# Reviewing a helical minibinder for anti-sigma F factor

Target, anti-sigma F factor from Bacillota: MTNKLEIKIAAMLENEGVVRNAVASFVSSYNPTLEEIIDIKTILSEAVSNAIIHGYEFDKTKDVYVKATINDHVLEIIVQDYGKGIENVQEALKNHFSTKKENEKTGIGFTIMRSLSDQFEIQSSLNVGTKLKIIKILQTDAIKAN

Starting binder, 80 residues: MIIDEIKEKLAKIFYKIQRRLFDILDKEFEEAPEEKGLTEEEIAEKLREIEEQLAKRLAIVMGVDIEMDDDKVRVIKIRI

The site is largely helical. On the target, one side presents nonpolar Leu34 and Ile38 beside acidic Glu35 and Asp39, followed by Lys41, Thr42 and Glu46. The other presents Ile108, Thr111, Ile112, Arg114 and Ser115, next to a loop carrying His96 and Phe97. The binder covers this surface mainly with its first and third helices.

All structures and outcomes here are computed, with each substitution's effect inferred from a predicted complex and never measured. Each variant is compared with its parent, the best design up to that point.

## 1. Glu28Lys

Glu28Lys, in the binder's first helix, lowers predicted affinity. The parent's glutamate forms a hydrogen bond with target His96 and a salt bridge with target Arg114. Lysine would bring a positive charge to that arginine, a plausible source of repulsion, but the variant's placement is too uncertain to assign new contacts.

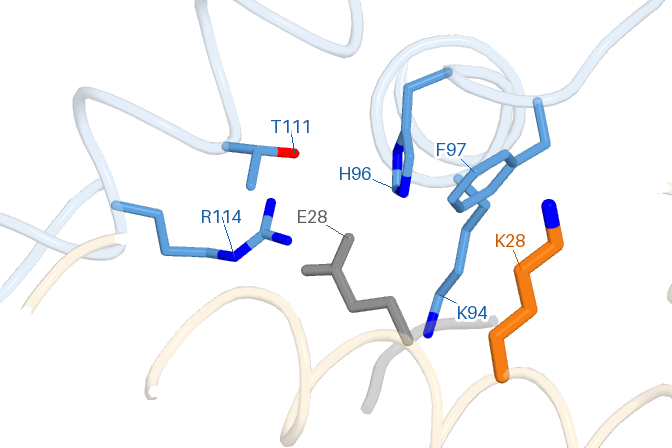
Glu28Lys overlaid on the parent's pose near target His96, Thr111 and Arg114, with the old side chain gray, the new one orange and target residues blue. Each close-up shows one of several predicted models, with close polar atoms joined by dashes; a bond that most other predictions lack is treated as absent in the text.

## 2. Leu54Arg

With Leu54Arg in the third helix, the modelled interaction gets much weaker. The leucine rests against target Ile112, a pairing that shields nonpolar surface from water. No reliable binding mode emerges for arginine, whose long, charged side chain probably suits this hydrophobic spot poorly.

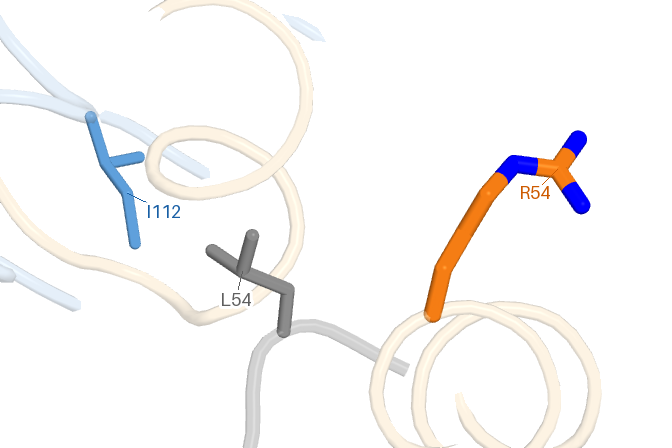
Leu54Arg on the parent's pose, beside target Ile112.

## 3. Glu28Leu

Glu28Leu is expected to hurt considerably. Leucine can supply neither the hydrogen bond to target His96 nor the salt bridge to Arg114, and the complex is not dependably predicted. Since a neutral residue also loses ground, repulsion cannot be the whole story at this position; the glutamate's own interactions seem to matter.

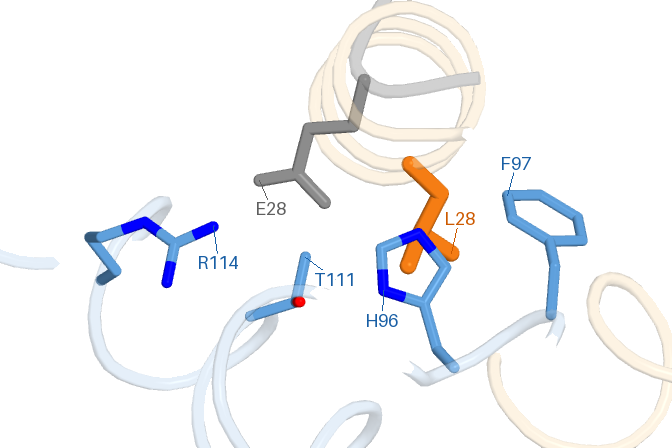
Glu28Leu superimposed on the parent's pose, with target His96, Phe97, Thr111 and Arg114.

## 4. Arg20His

Predicted affinity is lower for Arg20His, in the first helix. The binder's arginine forms salt bridges with target Glu35 and Asp39, whereas the shorter, mostly neutral histidine only grazes target Arg114 and Ser115.

The binder also shifts. Its Ile13 leaves target Leu34 and Glu35, and its Lys16 loses a salt bridge to Glu35, while its Lys9 moves in to pair with Glu35 and touch Ile38. The cost may come from this rearrangement as much as from the missing arginine.

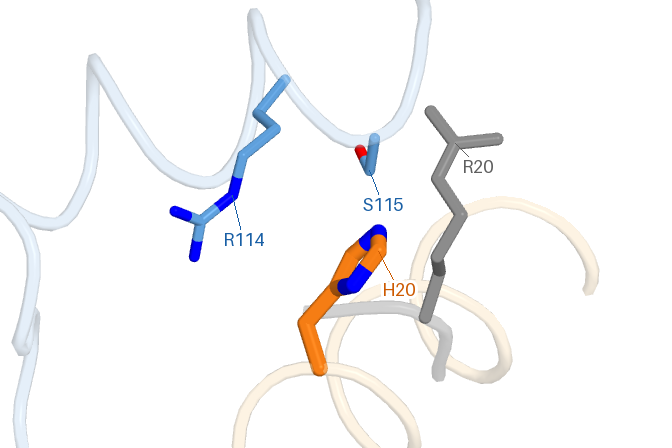
Arg20His near target Arg114 and Ser115, with the parent overlaid on the variant's pose.

## 5. Glu28Pro

Glu28Pro makes the modelled interaction far weaker and leaves the binder's position unresolved. Proline removes the carboxylate that engages target His96 and Arg114. It also lacks a backbone amide hydrogen, so it may disturb the first helix as well.

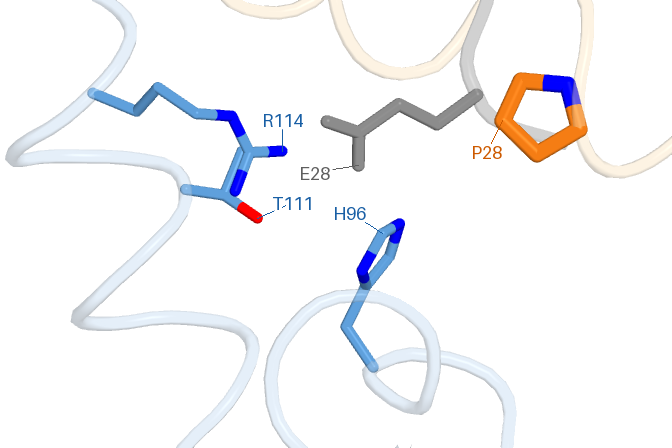
Glu28Pro placed on the parent's pose, near target His96, Thr111 and Arg114.

## 6. Arg57Met

A large drop in predicted affinity follows Arg57Met, in the third helix. The arginine lies against target Ile112 and Glu46 and forms a salt bridge with the latter. Methionine retains a long, flexible chain but has no charge, which suggests that the ionic pairing is important. The variant's own contacts cannot be read with confidence.

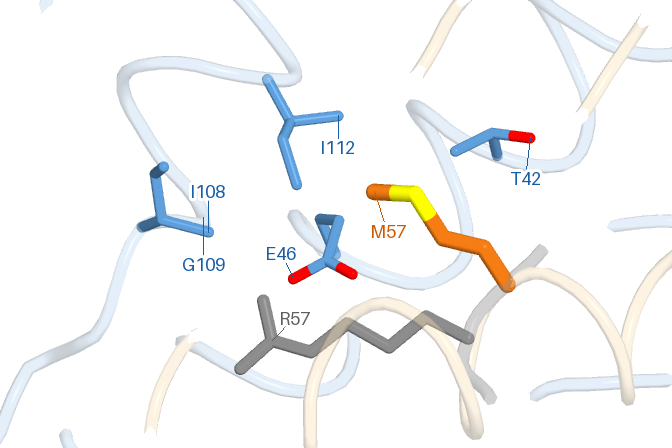
Arg57Met among target Thr42, Glu46, Ile108 and Ile112.

## 7. Leu25Glu

Leu25Glu, in the first helix, is expected to hurt badly. The parent's leucine nestles against target His96 and Thr111, while the variant has no trustworthy docked arrangement. Although both target residues have polar groups, their ring and methyl surfaces can accommodate a hydrocarbon side chain. Burying a carboxylate there would likely be costly.

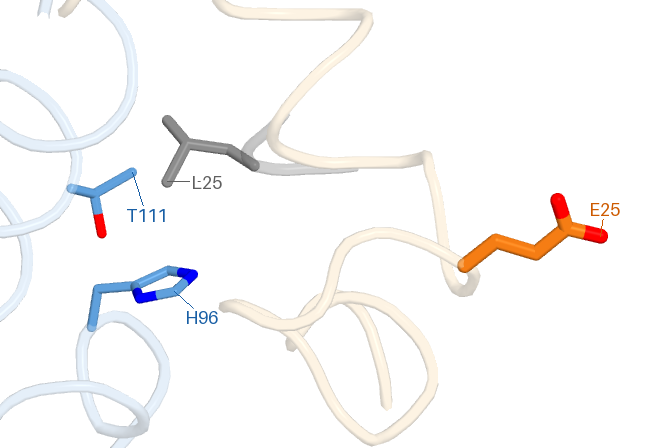
Leu25Glu overlaid on the parent's pose beside target His96 and Thr111.

## 8. Met62Leu

Met62Leu leaves predicted affinity essentially unchanged. Both residues contact target Ile38 from the third helix, so either hydrophobic shape appears adequate. Binder Lys36 loses touch with target Phe97 at no evident cost. The starting design remains the parent.

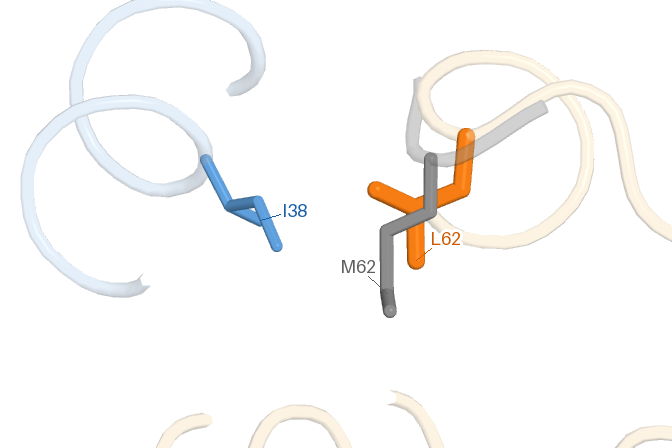
Met62Leu next to target Ile38.

## 9. Val61Ala

With Val61Ala, the modelled interaction gets much stronger. Valine in the third helix contacts target Lys41 and Thr42, and alanine keeps only Thr42. Elsewhere, binder Leu10 reaches target Leu34 and binder Glu28 gains a hydrogen bond to target Thr111. Binder Arg20 trades its salt bridges with Glu35 and Asp39 for a hydrogen bond to the target's Ser115 backbone, and binder Lys36 leaves Phe97.

The smaller side chain may let the binder settle more comfortably, and alanine also favors a helix more than branched valine does. Neither explanation is established by the contacts. Ala61 is carried forward in the new parent.

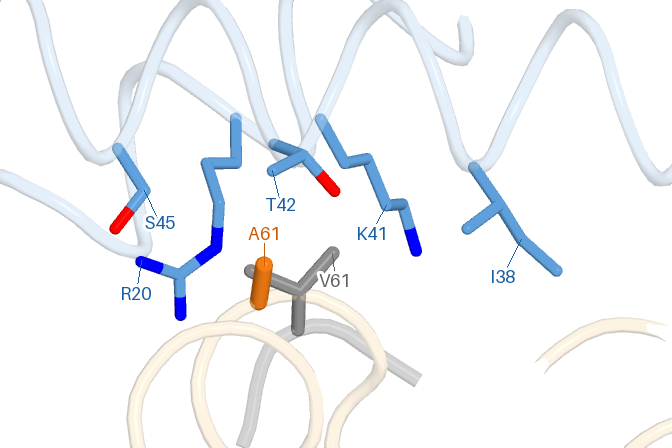
Val61Ala with target Ile38, Lys41, Thr42 and Ser45.

## 10. Ile17Lys

Predicted affinity is higher with Ile17Lys. In the current parent, this first-helix isoleucine touches target Ile38. Lysine instead runs along target Glu35 and forms salt bridges with Glu35 and Asp39, the acids that binder Arg20 has vacated. Binder Glu28 also rests against target Thr111 and binder Glu34 against target Ser98, while binder Lys16 lies less closely against Glu35.

A positive charge is a reasonable match for this acidic patch, though the gain could also come from removing isoleucine or from the adjustments elsewhere. The parent now carries Lys17 and Ala61.

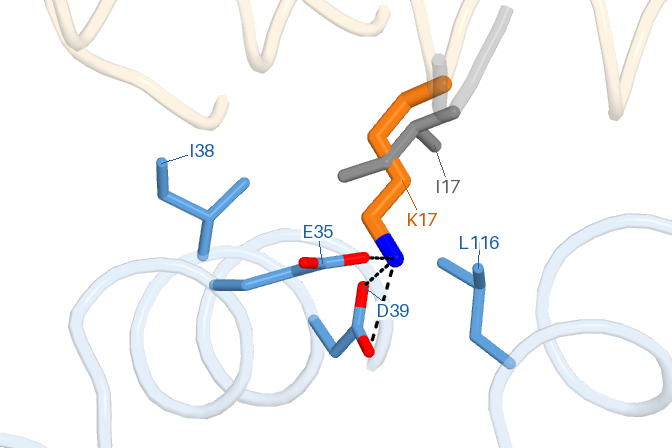
Ile17Lys near target Glu35, Ile38, Asp39 and Leu116.

## 11. Lys17Thr

Lys17Thr makes no appreciable difference to the modelled interaction. Threonine gives up the salt bridges to target Glu35 and Asp39 and just brushes target Leu116, while binder Lys9 loses contact with target Leu34.

The salt bridges therefore look dispensable and are unlikely to explain the previous gain by themselves. A polar residue may simply suit this position better than isoleucine, but the contacts do not settle it. Lys17 stays.

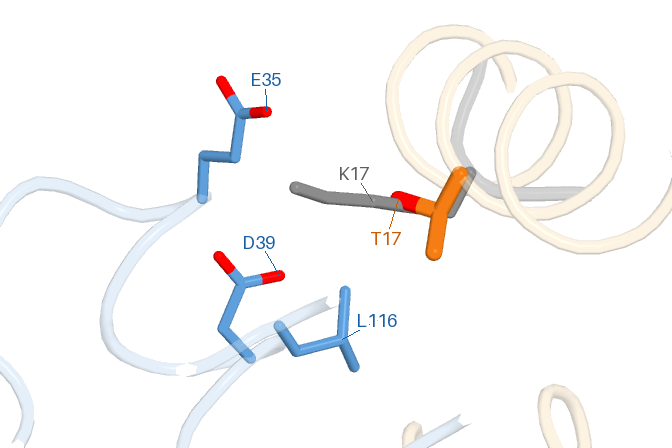
Lys17Thr with target Glu35, Asp39 and Leu116.

## 12. Ile13Asn

The modelled interaction weakens with Ile13Asn. From the first helix, isoleucine spans target Leu34 and Ile38; asparagine retains only Ile38. Binder Lys9 also parts from Leu34, and binder Lys17 lies against target Leu116 in place of Glu35. A polar amide is probably an inferior cover for this hydrophobic patch.

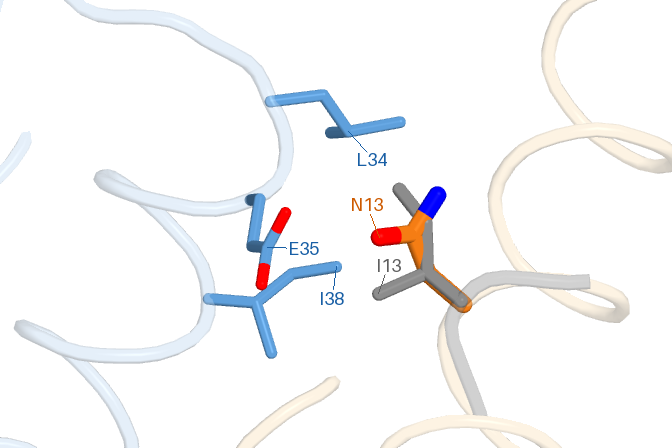
Ile13Asn beside target Leu34, Glu35 and Ile38.

## 13. Arg20Lys

Predicted affinity holds about level for Arg20Lys. The binder's arginine donates a hydrogen bond to the backbone of target Ser115, which lysine only skims. That bond seems to contribute little. Lysine preserves the positive charge and much of the reach that histidine lacked, although histidine was tried in a different parent. Arg20 is retained.

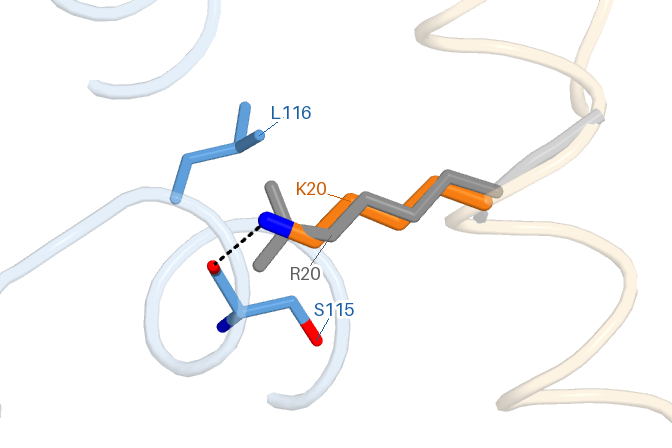
Binder Arg20Lys near target Ser115 and Leu116.

## 14. Leu10Gln

Leu10Gln, early in the first helix, is expected to hurt. Leucine sits against target Leu34, whereas glutamine makes only glancing contact with Leu34 and Ile38. Binder Arg20 also loses its hydrogen bond to target Ser115, and binder Ala32 separates from target Phe97. As at position 13, the likely problem is polar chemistry facing a nonpolar surface.

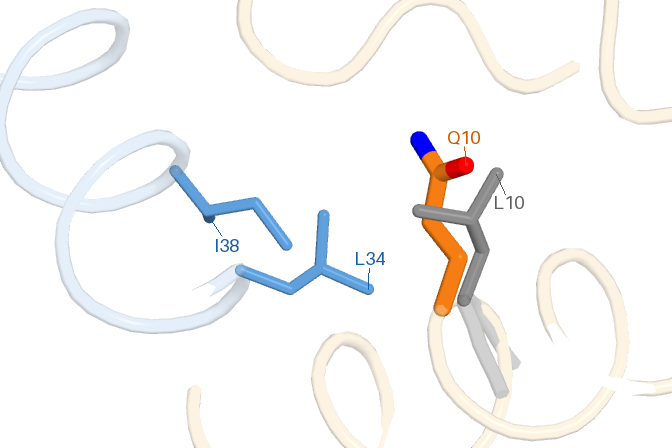
Leu10Gln with target Leu34 and Ile38.

## 15. Glu28Lys in the current parent

Alongside Lys17 and Ala61, Glu28Lys again gives lower predicted affinity. The glutamate here lies against target His96 and Thr111, hydrogen bonds to both, and pairs with Arg114. Lysine still touches His96 but loses those polar bonds and puts its charge close to Arg114, consistent with the repulsion suspected earlier.

Binder Ala32 and Glu34 also lose contact with Phe97 and Ser98 in the target loop. A new contact between binder Ile50 and target Ile108 does not compensate.

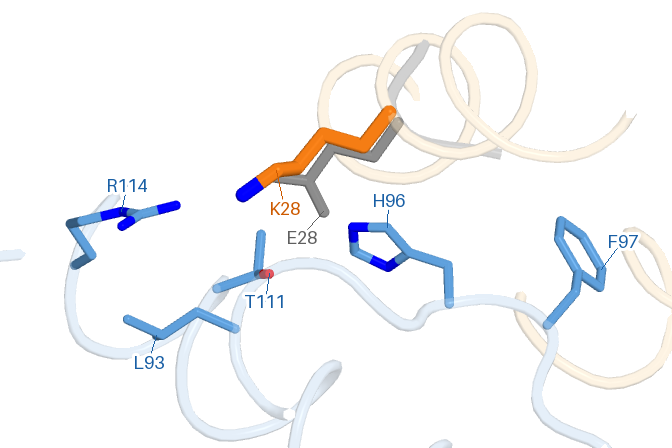
Glu28Lys among target His96, Phe97, Thr111 and Arg114.

## 16. Leu25His

Leu25His yields a weaker modelled interaction. Leucine in this parent contacts target Ile108 and Thr111, and so does histidine, so the local contacts alone do not explain the loss.

Binder Glu28 fits less closely against Thr111, and binder Glu49 approaches the like-charged target Glu104, although binder Lys17 and Gln53 gain contacts with target Ile38 and Ile108, respectively. Taken with Leu25Glu, the result suggests a preference for an aliphatic side chain over a polar one.

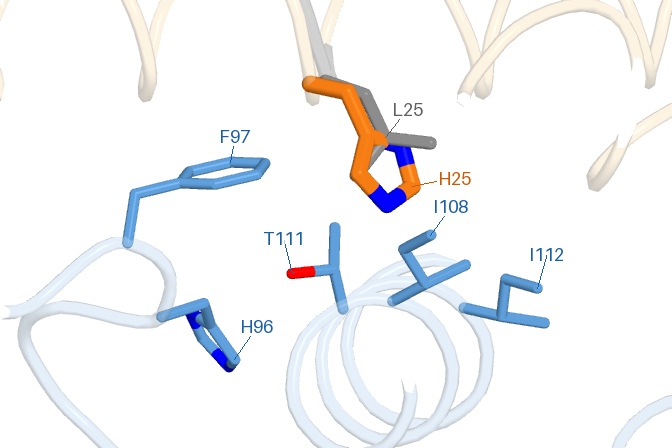
Leu25His near target His96, Ile108, Thr111 and Ile112.

## 17. Ile24Asn

For Ile24Asn, in the first helix, predicted affinity falls. Isoleucine only lightly contacts target Thr111 and Ser115, while asparagine forms a hydrogen bond to Ser115. Binder Lys16 and Lys46 gain contacts with target Glu35 and Phe97, respectively, and binder Ala32 loses Phe97.

These contacts offer no clear reason for the decline. The new hydrogen bond may not repay the cost of taking an amide out of water, and asparagine is a poor helix former.

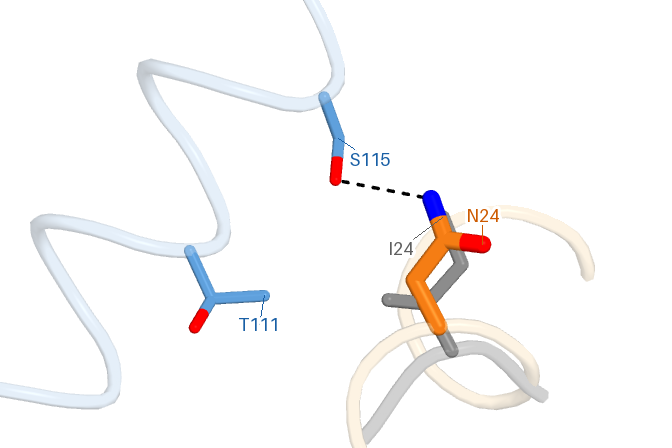
Ile24Asn beside target Thr111 and Ser115.

## 18. Glu28Asp

Glu28Asp is expected to hurt. Aspartate keeps the salt bridge with target Arg114 and still touches His96, but lacks glutamate's hydrogen bonds to His96 and Thr111. Binder Leu21 comes away from target Ile112 and Leu116, and binder Leu25 from Ile108. Toward the other end of the helix, binder Phe14 and Lys17 gain contact with target Ile38, and Lys16 with Glu35.

Charge alone is apparently insufficient. Glutamate's extra methylene may let it reach its partners while the neighboring leucines stay seated.

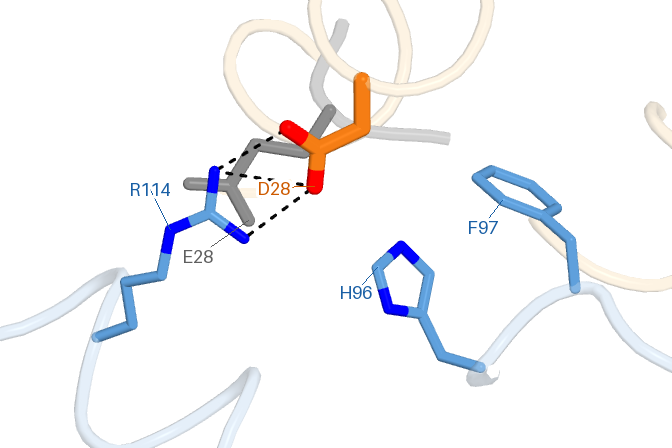
Glu28Asp with target His96, Phe97 and Arg114, the parent overlaid on the variant's pose.

## 19. Ile13Asp

Ile13Asp sharply reduces predicted affinity. Aspartate has only marginal contact with target Leu34 and Ile38, both of which isoleucine covers. Binder Lys17 lies less closely against target Glu35, and binder Glu49 nears target Glu104. The penalty exceeds that for asparagine, plausibly because a full negative charge is harder to accommodate on a hydrophobic patch bordered by Glu35.

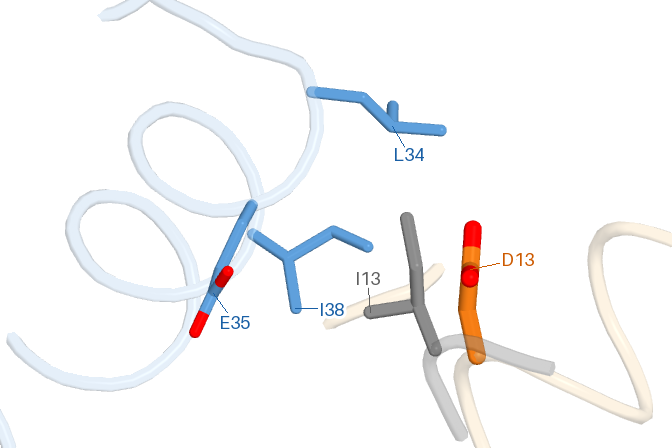
Ile13Asp near target Leu34, Glu35 and Ile38.

## The resulting design

The best design overall is variant 10, which combines Val61Ala and Ile17Lys. Its interface is confidently modelled, and its predicted affinity is far higher than the starting binder's.

Final sequence: MIIDEIKEKLAKIFYKKQRRLFDILDKEFEEAPEEKGLTEEEIAEKLREIEEQLAKRLAIAMGVDIEMDDDKVRVIKIRI

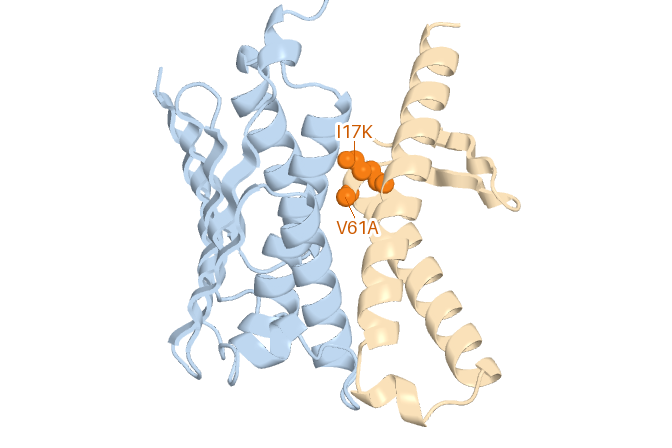
The complete final complex, with the target pale blue, the binder pale orange and the substituted side chains as orange spheres.

## What this target wants from a binder

The predictions favor aliphatic side chains over the target's hydrophobic patches: binder Leu10 and Ile13 at Leu34 and Ile38, Leu25 at Ile108 and Thr111, and Leu54 at Ile112. Methionine and leucine serve equally at binder position 62, and isoleucine is preferred to asparagine at 24. Binder Leu21 contacts target Ile112 and Leu116, and Phe29 and Ile50 contact target Phe97, but these were never varied.

Among charged residues, binder Glu28 is preferred to every replacement tried, apparently because it has both the charge and the reach for target His96, Thr111 and Arg114. Binder Arg57, opposite target Glu46, also looks important. At binder position 61, facing target Thr42, the predictions favor a small side chain, with alanine giving the largest gain. There is more freedom at 17, where lysine and threonine fare alike, and at 20, which accepts arginine or lysine.

The predictions argue against polar or charged residues on the hydrophobic patches, histidine at binder position 20, and any shortening, neutralizing or charge reversal of Glu28. An added hydrogen bond or salt bridge is not by itself a sign of higher predicted affinity.